# Shaping a nanobody against a PqqD family chaperone

The target is a PqqD family chaperone of lasso peptide biosynthesis from *Metabacillus fastidiosus*, and the sequence used may be one domain of the protein.

Target sequence: MEQILELPLNTQIVRSEGFVASDMDGEKVMMSIANGKYYNLGETGGVIWDFLQSPVSINQIVTKLMSEYDVEERVCREEVLSFLVLLYKEGLVKTNQKEDR

The binder is a nanobody of 122 residues.

Starting nanobody: QVQLQESGGGSVQPGGSLTLSCAASGYSIVFFNMGWFRQAPGKENEGVAAITADGDTTTYADSVKGRFTISRDNAKDTVYLRMNSLKPEDTAIYYCASRNLIDRRPGEYKYWGQGTQVTVSS

Structure prediction before any mutation:
């Protein structure tokens, strides 16, 4: 395995352009305009996607989710981080910090 | 909506090996936690193995630990169950199932495949 991708907790993250989103039965469904690949982010993932309209940090996302859901902070933080890393690897989000590519 | 299709089932002698595959279509599995379940005739459905969306965490039923390995290949939208040292009690229909990585409602696997039969007998 090559380098492990990491996102510092105060990194600002915003959604990338080039995707079309729609709500289907409470779940966020996404399509890449470039290659037509489809994603289902689910209900909570859709909430996070909506937060990403503007640059936000991991801490801000966790704070927002904890205000809306009954969840332990550590579990929420771990799942949000995992989700954001996967979004980044798929090109669905970008950061305001330069990273080795 | 994600569609899951299992394959790789069949008949094998005790001590044998099989690898099950679960191919997903419709949506990428990248944001799904994935699991394998099984149901023997007359018994309740039981969880066999699970793997998180990022692949970092796997869990297994005690009855299969050390013998079964779950893995995933997100680029191929496929989940695998490598089954070694098979026993007659592993005979069942095996199902692939998924749930979204981040979902704060009570966790129940939402999307299910149709199943593949595994038979371990002499």
């Amino acid at each position: 395995m090559e380098q492990i991708l990491e996102l510092p907790l105060n990194t600002q993250i915003v959604r990338s352009e080039g995707f079309v989103a729609s709500d289907m039965d409470g779940e966020k469904v996404m399509m890449s305009i470039a290659n037509g690949k489809y994603y289902n982010l689910g209900e909570t993932g859709g909430v996070i996607w909506d937060f990403l309209q503007s640059p936000v940090s991991i801490n801000q996302i966790v704070t927002k989710l904890m205000s809306e859901y009954d969840v332990e902070e550590r579990v929420c933080r771990e799942e949000v981080l995992s989700f954001l890393v996967l979004l980044y690897k798929e090109g669905l989000v970008k950061t305001n910090q330069k990273e080795d590519r | 909506q994600v569609q899951l299709q299992e394959s790789g089932g069949g008949s094998v002698q005790p001590g044998g090996s099989l690898t099950l595959s679960c191919a997903a279509s419709g949506y990428s599995i990248v944001f799904f936690n994935m699991g394998w379940f099984r149901q023997a005739p007359g018994k309740e459905n039981e969880g066999v193995a699970a793997i998180t969306a990022d692949g970092d965490t796997t869990t297994y039923a005690d009855s299969v630990k050390g013998r079964f390995t779950i893995s995933r290949d997100n680029a191929k939208d496929t989940v695998y169950l490598r089954m070694n040292s098979l026993k007659p009690e592993d005979t069942a229909i095996y199902y692939c199932a998924s749930r979204n990585l981040i979902d704060r409602r009570p966790g129940e696997y939402k999307y299910w495949g149709q199943g593949t039969q595994v038979t371990v007998s002499s």

The target site spans strands carrying Glu27, Val29 and Lys37 through Gly42, helices carrying Thr44, Glu79, Ser82, Phe83 and Leu86, and loop residues Tyr69, Val71 and Leu92. Numbering is sequential along each chain and follows no antibody scheme.

All structures and effects described here come from computation, and none from experiment. Each variant is made by changing the running best nanobody and is compared with it.

## p.Arg104Gly

Q: What happens with p.Arg104Gly in CDR3?

A: Predicted affinity holds steady, and the starting design remains the running best. The arginine rests against target Tyr69 and forms a salt bridge with target Glu79, while glycine makes no lasting contact. The bridge may be worth little, as is common for exposed ion pairs, or a new contact between binder Leu101 and target Ser82 may offset the loss.

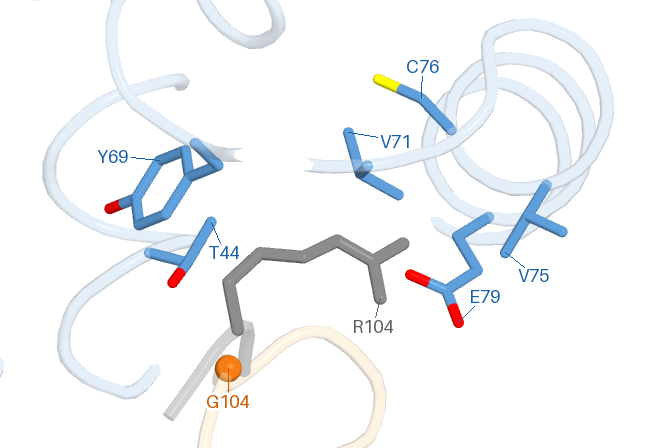
The p.Arg104Gly change near target Tyr69 and Glu79, with the old side chain gray, the new one orange and target residues blue. Each close-up shows one of several predicted models, with close polar atoms joined by dashes; only those that persist from model to model count as bonds in the text.

## p.Phe32Tyr

Q: How does p.Phe32Tyr in CDR1 fare?

A: It is expected to make little difference and is not kept. Phenylalanine lies against target Asn40, and tyrosine forms a hydrogen bond with that residue. The bond may merely replace one that the hydroxyl would otherwise make with water.

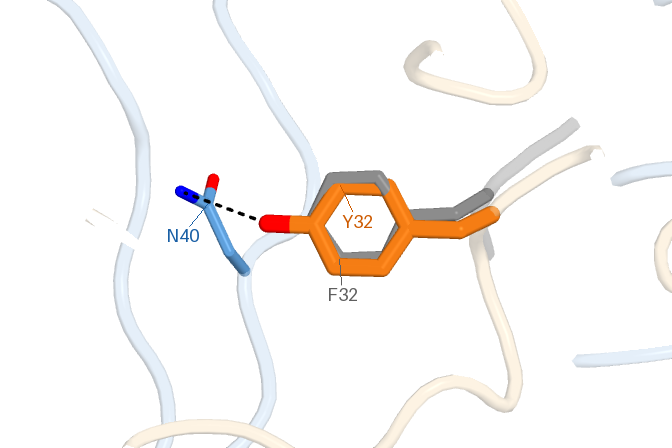
The p.Phe32Tyr change beside target Asn40.

## p.Asn100Ser

Q: What does p.Asn100Ser do in CDR3?

A: Predicted affinity falls, so asparagine stays. It hydrogen-bonds to the backbone of target Asn40 and sits against target Gly42, whereas serine only grazes target Leu41 and Gly42. Serine is also polar, but it is probably too short to make the same bond.

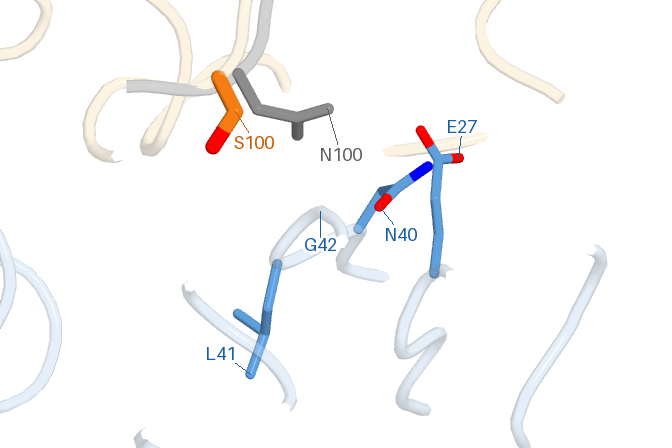
The p.Asn100Ser change with target Asn40, Leu41 and Gly42.

## p.Phe31Ser

Q: What is the effect of p.Phe31Ser in CDR1?

A: The change is predicted to diminish binding sharply and is dropped. Phenylalanine occupies a hydrophobic pocket formed by target Tyr39, Leu41, Phe83, Leu86, Leu87 and Leu92. With serine, the complex has no reliable predicted arrangement. A small polar side chain would leave the pocket largely empty, which suggests that the ring anchors the nanobody.

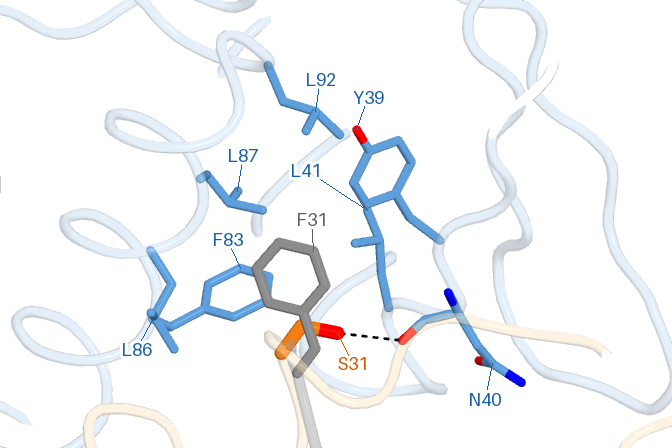
The p.Phe31Ser change among target Tyr39, Leu41, Phe83 and Leu86.

## p.Tyr27Val/p.Phe32His

Q: What follows from pairing p.Tyr27Val/p.Phe32His in CDR1?

A: Predicted affinity stays about level, and neither change is kept. Valine preserves the tyrosine's contacts with target Tyr38, Tyr39 and Asn40 but misses target Val29. Histidine only brushes target Asn40, where phenylalanine rested. Binder Phe31 loses target Leu92, while binder Leu101 gains target Ser82. A smaller nonpolar residue seems tolerable at position 27, at least in this pairing.

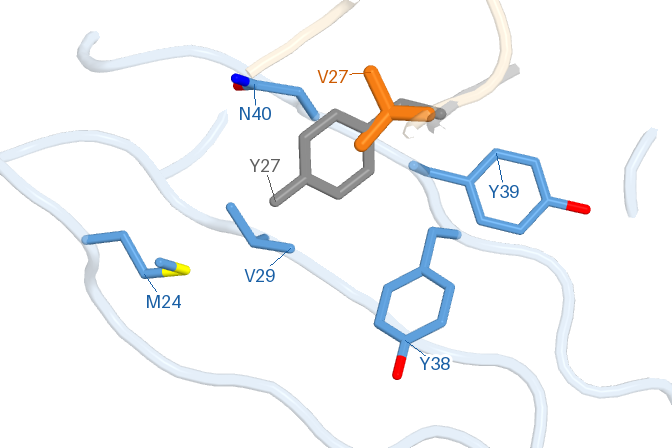
The p.Tyr27Val change with target Val29, Tyr38, Tyr39 and Asn40.

## p.Ala53Leu/p.Asn100Tyr

Q: How does p.Ala53Leu/p.Asn100Tyr, spanning CDR2 and CDR3, turn out?

A: The pair is expected to hurt and is set aside. Leucine settles against target Phe83 and Leu86, where alanine scarcely reaches Leu86. Tyrosine hydrogen-bonds to target Glu27 and touches target Gly42 and Glu43, but gives up the bond to the target Asn40 backbone. Binder Leu101 and Ile102 gain contacts, while binder Val30 loses target Glu90. The missing backbone bond is a plausible cause, although the two changes cannot be separated.

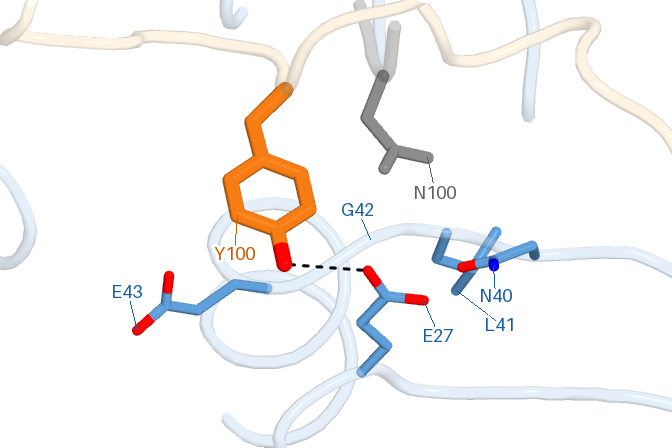
The p.Asn100Tyr change with target Glu27, Asn40, Gly42 and Glu43.

## p.Arg105Asn

Q: What comes of p.Arg105Asn in CDR3?

A: No real shift in binding is predicted, and arginine stays. Neither residue keeps a steady contact with the target, which probably explains why removing the charge matters so little.

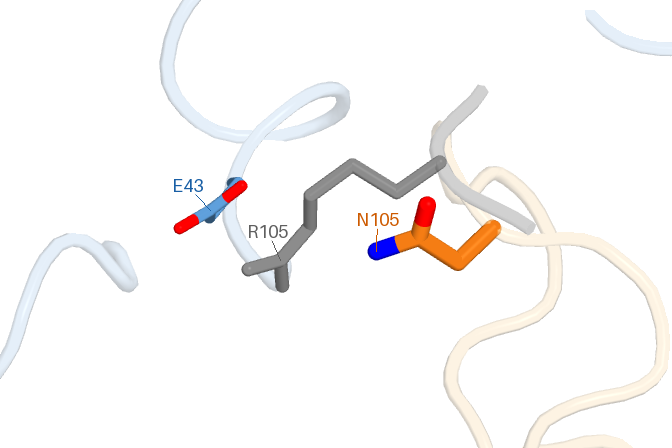
The p.Arg105Asn change with target Glu43.

## p.Phe31His

Q: How does the nanobody respond to p.Phe31His in CDR1?

A: Predicted affinity falls steeply, and the variant is discarded. No dependable pose emerges once histidine replaces the phenylalanine in the pocket around target Leu41, Phe83 and Leu86. An aromatic ring alone is apparently insufficient, perhaps because histidine is smaller and its nitrogens are costly to bury among nonpolar side chains.

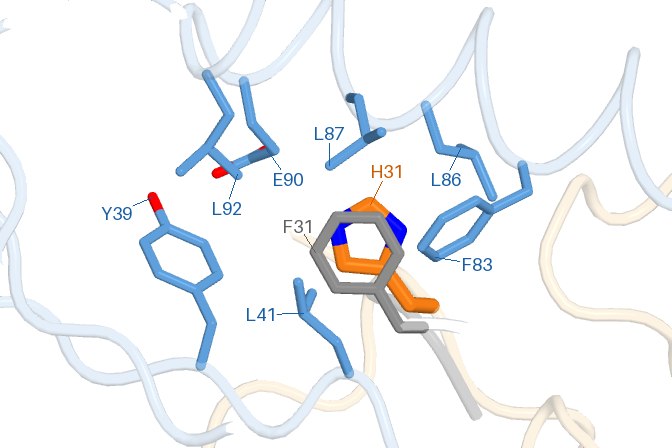
The p.Phe31His variant laid onto the earlier design's pose, with target Tyr39, Leu41, Phe83 and Leu86.

## p.Ser28Val

Q: What does p.Ser28Val bring to CDR1?

A: Its predicted effect is neutral, so serine stays. Both residues touch target Tyr39 and form a backbone-to-backbone hydrogen bond with target Tyr38, a bond that needs no particular side chain. Valine adds contact with target Lys37. Possibly offsetting that gain, binder Phe31 loses target Leu92 and binder Asp54 loses its hydrogen bond to target Ser82.

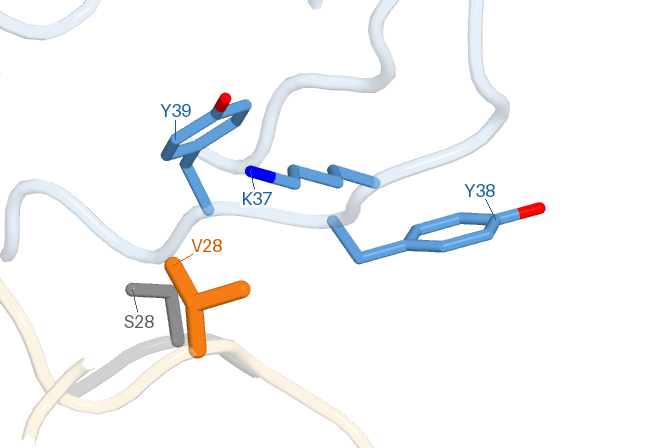
The p.Ser28Val change beside target Lys37, Tyr38 and Tyr39.

## p.Asn100Lys

Q: What happens when CDR3 carries p.Asn100Lys?

A: This change is predicted to diminish binding and is not kept. Lysine still touches target Gly42 and forms a salt bridge with target Glu27, but binder Lys110 loses its own bridge to that glutamate. The hydrogen bond to the target Asn40 backbone also disappears. The variant seems to swap one ion pair for another while sacrificing a useful bond.

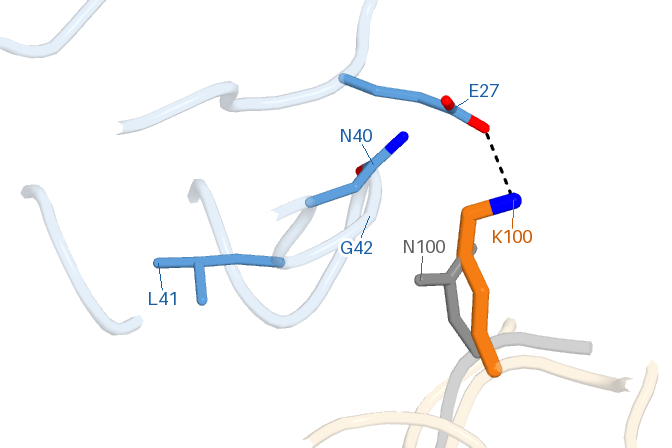
The p.Asn100Lys change with target Glu27, Asn40 and Gly42.

## p.Phe31Arg

Q: What is the result of p.Phe31Arg in CDR1?

A: It is expected to hurt badly, and phenylalanine stays. The variant cannot be placed on the target with confidence. Arginine has bulk, but taking phenylalanine's place would bury a charge among target Leu41, Phe83, Leu86 and Leu87. Together with serine and histidine, it suggests that the pocket needs a large nonpolar occupant.

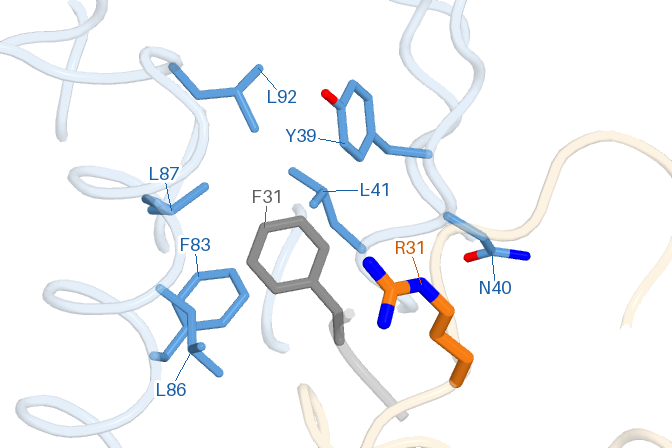
The p.Phe31Arg variant laid onto the earlier design's pose, with target Leu41, Phe83, Leu86 and Leu87.

## p.Tyr111His

Q: How does p.Tyr111His in CDR3 compare?

A: Predicted affinity is essentially unchanged, and the variant is not adopted. Tyrosine hydrogen-bonds to target Glu27, while histidine has no persistent partner on the target. Binder Leu101 picks up contact with target Ser82. The lost bond appears dispensable here, perhaps because binder Lys110 also engages that glutamate.

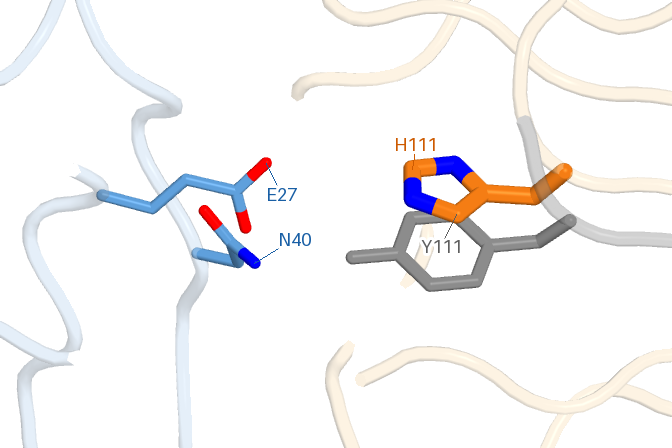
The p.Tyr111His change near target Glu27 and Asn40.

## p.Tyr27Lys

Q: What does p.Tyr27Lys do in CDR1?

A: Predicted affinity falls, so tyrosine stays. Its ring covers target Val29, Tyr38, Tyr39 and Asn40, whereas lysine only skims target Met24 and Asn40. The nanobody shifts, breaking the backbone bond between binder Ser28 and target Tyr38. A new salt bridge from binder Arg99 to target Glu79 does not make up the difference. Since valine was tolerated, the problem is more likely a charged, flexible side chain than the missing ring.

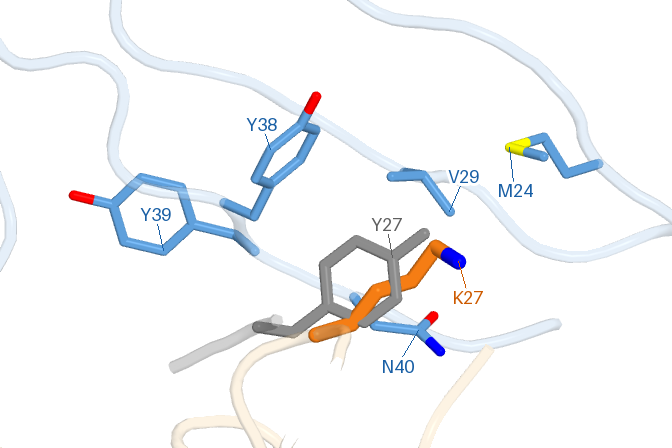
The p.Tyr27Lys change with target Met24, Val29, Tyr38 and Asn40.

## p.Asp54Tyr

Q: What is the effect of p.Asp54Tyr in CDR2?

A: The change is predicted to boost binding, and this variant becomes the running best. Aspartate offers a hydrogen bond to target Ser82. Tyrosine instead lies along the helix against target Ser82, Val85 and Leu86, and binder Leu101 also gains contact with target Ser82. Covering this mostly nonpolar patch with a ring is probably worth more than the polar bond it replaces.

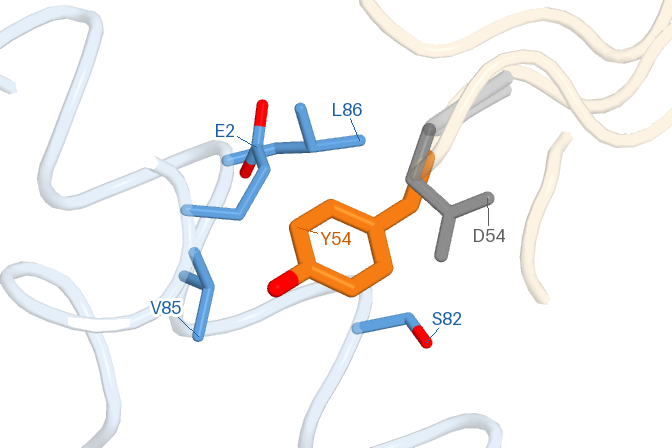
The p.Asp54Tyr change beside target Ser82, Val85 and Leu86.

## p.Ile102Val/p.Arg104Phe

Q: What follows from p.Ile102Val/p.Arg104Phe in CDR3?

A: Predicted affinity rises, and both changes join Tyr54 in the running best. Valine keeps the isoleucine's contacts with target Thr44, Ile48, Glu79 and Phe83, losing only target Val80. Phenylalanine gives up the arginine's salt bridge but nestles among target Thr44, Leu65, Tyr69, Val71, Cys76 and Glu79.

Filling this second, largely hydrophobic pocket is a plausible source of the gain, and the neutral glycine result suggests that the bridge was cheap to lose. Neither change is tested alone, however, so the credit belongs to the pair.

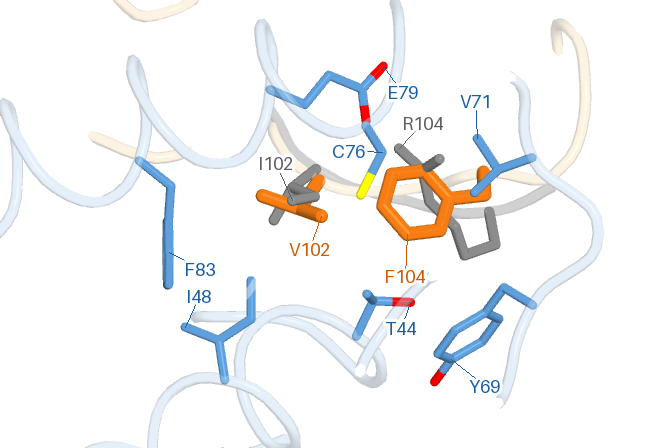
The p.Ile102Val/p.Arg104Phe changes with target Thr44, Ile48, Tyr69, Val71, Cys76 and Glu79.

## p.Asn100Gln/p.Tyr111Leu

Q: How does p.Asn100Gln/p.Tyr111Leu in CDR3 fare?

A: The combination is expected to hurt and is not carried forward. Glutamine, like asparagine, hydrogen-bonds to target Asn40 and touches target Gly42. Leucine loses the tyrosine's bond to target Glu27, and the salt bridge from binder Lys110 to that residue goes too. Losing both links may cost more than losing one, or the longer glutamine may fit less well. This variant cannot distinguish the two explanations.

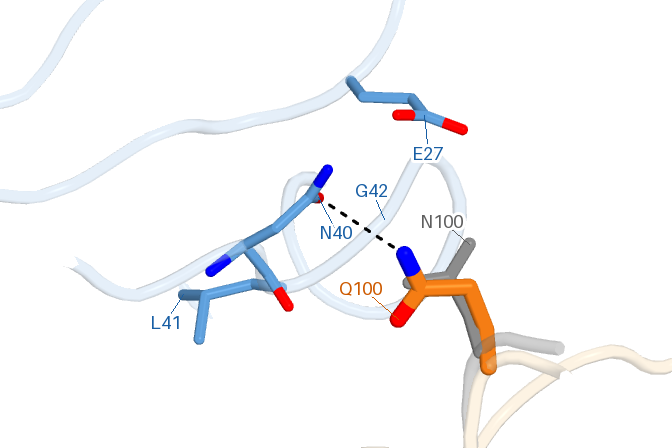
The p.Asn100Gln change with target Glu27, Asn40 and Gly42.

## p.Phe31Trp/p.Leu101Pro

Q: What comes of p.Phe31Trp/p.Leu101Pro, in CDR1 and CDR3?

A: Predicted affinity falls, and the running best stands. Tryptophan retains phenylalanine's pocket contacts, reaches target Glu90 and hydrogen-bonds to the target Asn40 backbone. Proline keeps leucine's contact with target Phe83 but trades target Ser82 for Leu41. Nearby, binder Val30 loses target Leu86, binder Val102 loses target Glu79, and binder Phe104 loses target Leu65. Either the larger ring or the rigid proline could be disturbing the surrounding fit.

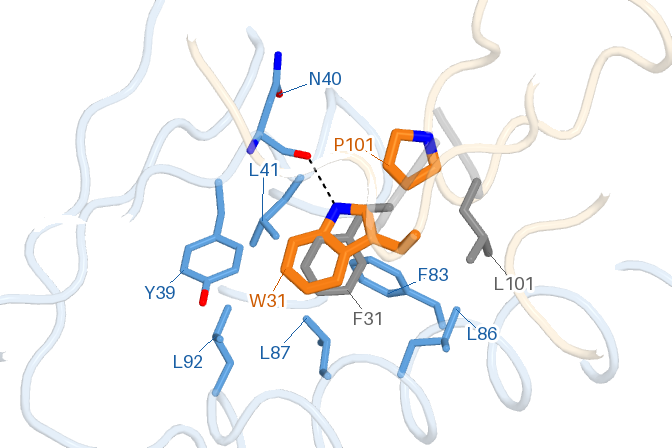
The p.Phe31Trp/p.Leu101Pro changes with target Tyr39, Asn40, Leu41 and Phe83.

## p.Phe31Arg/p.Phe104Leu

Q: What happens with p.Phe31Arg/p.Phe104Leu, in CDR1 and CDR3?

A: The pair is predicted to diminish binding severely and is dropped. It replaces the ring that sits by target Leu41 and Phe83 as well as the one by target Tyr69 and Val71, and no trustworthy pose results. Arginine at position 31 had that effect by itself earlier, so the variant says little about leucine at position 104.

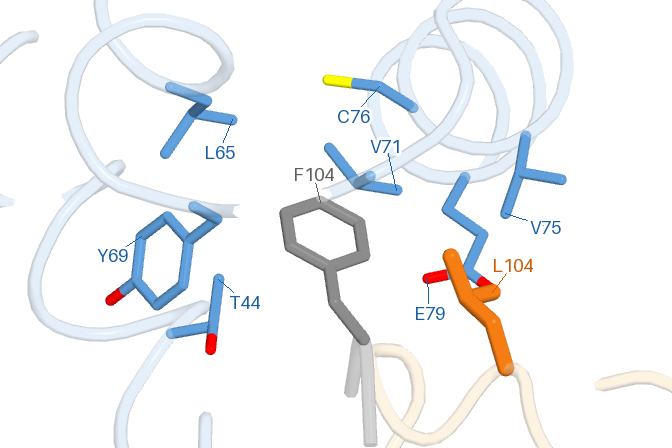
The p.Phe104Leu change, with the variant laid onto the earlier design's pose, near target Leu65, Tyr69, Val71 and Cys76.

## p.Tyr27Trp

Q: What does p.Tyr27Trp do in CDR1?

A: It is expected to help, and the variant becomes the running best. Tryptophan touches the same target residues as tyrosine: Val29, Tyr38, Tyr39 and Asn40. Around it, binder Gly26 gains a backbone-to-backbone hydrogen bond with target Tyr38 and binder Val2 meets target Asn40, although binder Asn100 loses target Gly42. The broader ring may cover the strand surface more fully and seat the loop better against its edge.

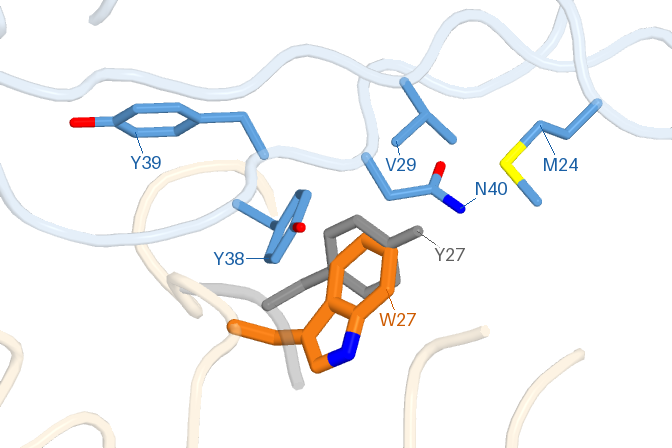
The p.Tyr27Trp change with target Val29, Tyr38, Tyr39 and Asn40.

## The resulting design

The best design overall carries p.Tyr27Trp/p.Asp54Tyr/p.Ile102Val/p.Arg104Phe. Its predicted binding is far better than that of the starting nanobody, and its interface is modelled with confidence.

Final nanobody: QVQLQESGGGSVQPGGSLTLSCAASGWSIVFFNMGWFRQAPGKENEGVAAITAYGDTTTYADSVKGRFTISRDNAKDTVYLRMNSLKPEDTAIYYCASRNLVDFRPGEYKYWGQGTQVTVSS

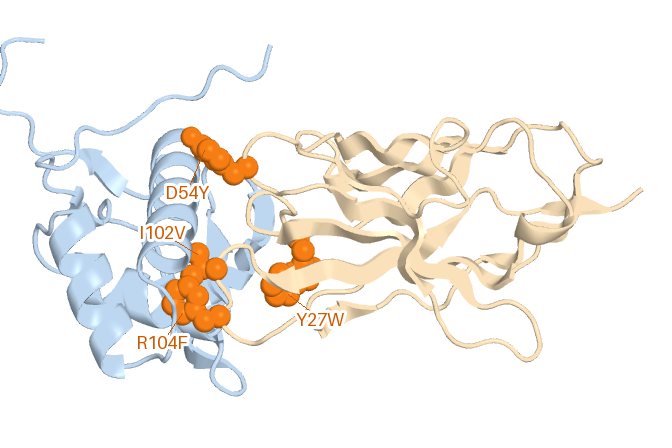
The whole final complex, with the target pale blue, the nanobody pale orange and side chains that differ from the start as orange spheres.

## What this target wants from a binder

The predictions favor phenylalanine at binder position 31, in the pocket around target Leu41, Phe83 and Leu86, with further aromatic rings on the neighboring surfaces. Binder Trp27 covers the strands, and binder Tyr54 covers the helix at target Val85 and Leu86. Binder Phe104, favored together with Val102, fills the pocket by target Tyr69 and Val71.

Among polar contacts, the predictions favor keeping binder Asn100 bonded to the target Asn40 backbone, and the backbones of binder Gly26 and Ser28 paired with target Tyr38. Keeping a link to target Glu27 through binder Lys110 or Tyr111 also looks prudent. Binder positions 28, 32 and 105 tolerate the substitutions tried.

The predictions argue most strongly against small, polar or charged residues at binder position 31. They also disfavor lysine at position 27 and every variant tried that replaces Asn100. A new salt bridge or hydrogen bond is no assurance of a gain here, and the predicted improvements all come in variants that set a ring against largely nonpolar target surface while leaving Phe31 and Asn100 in place.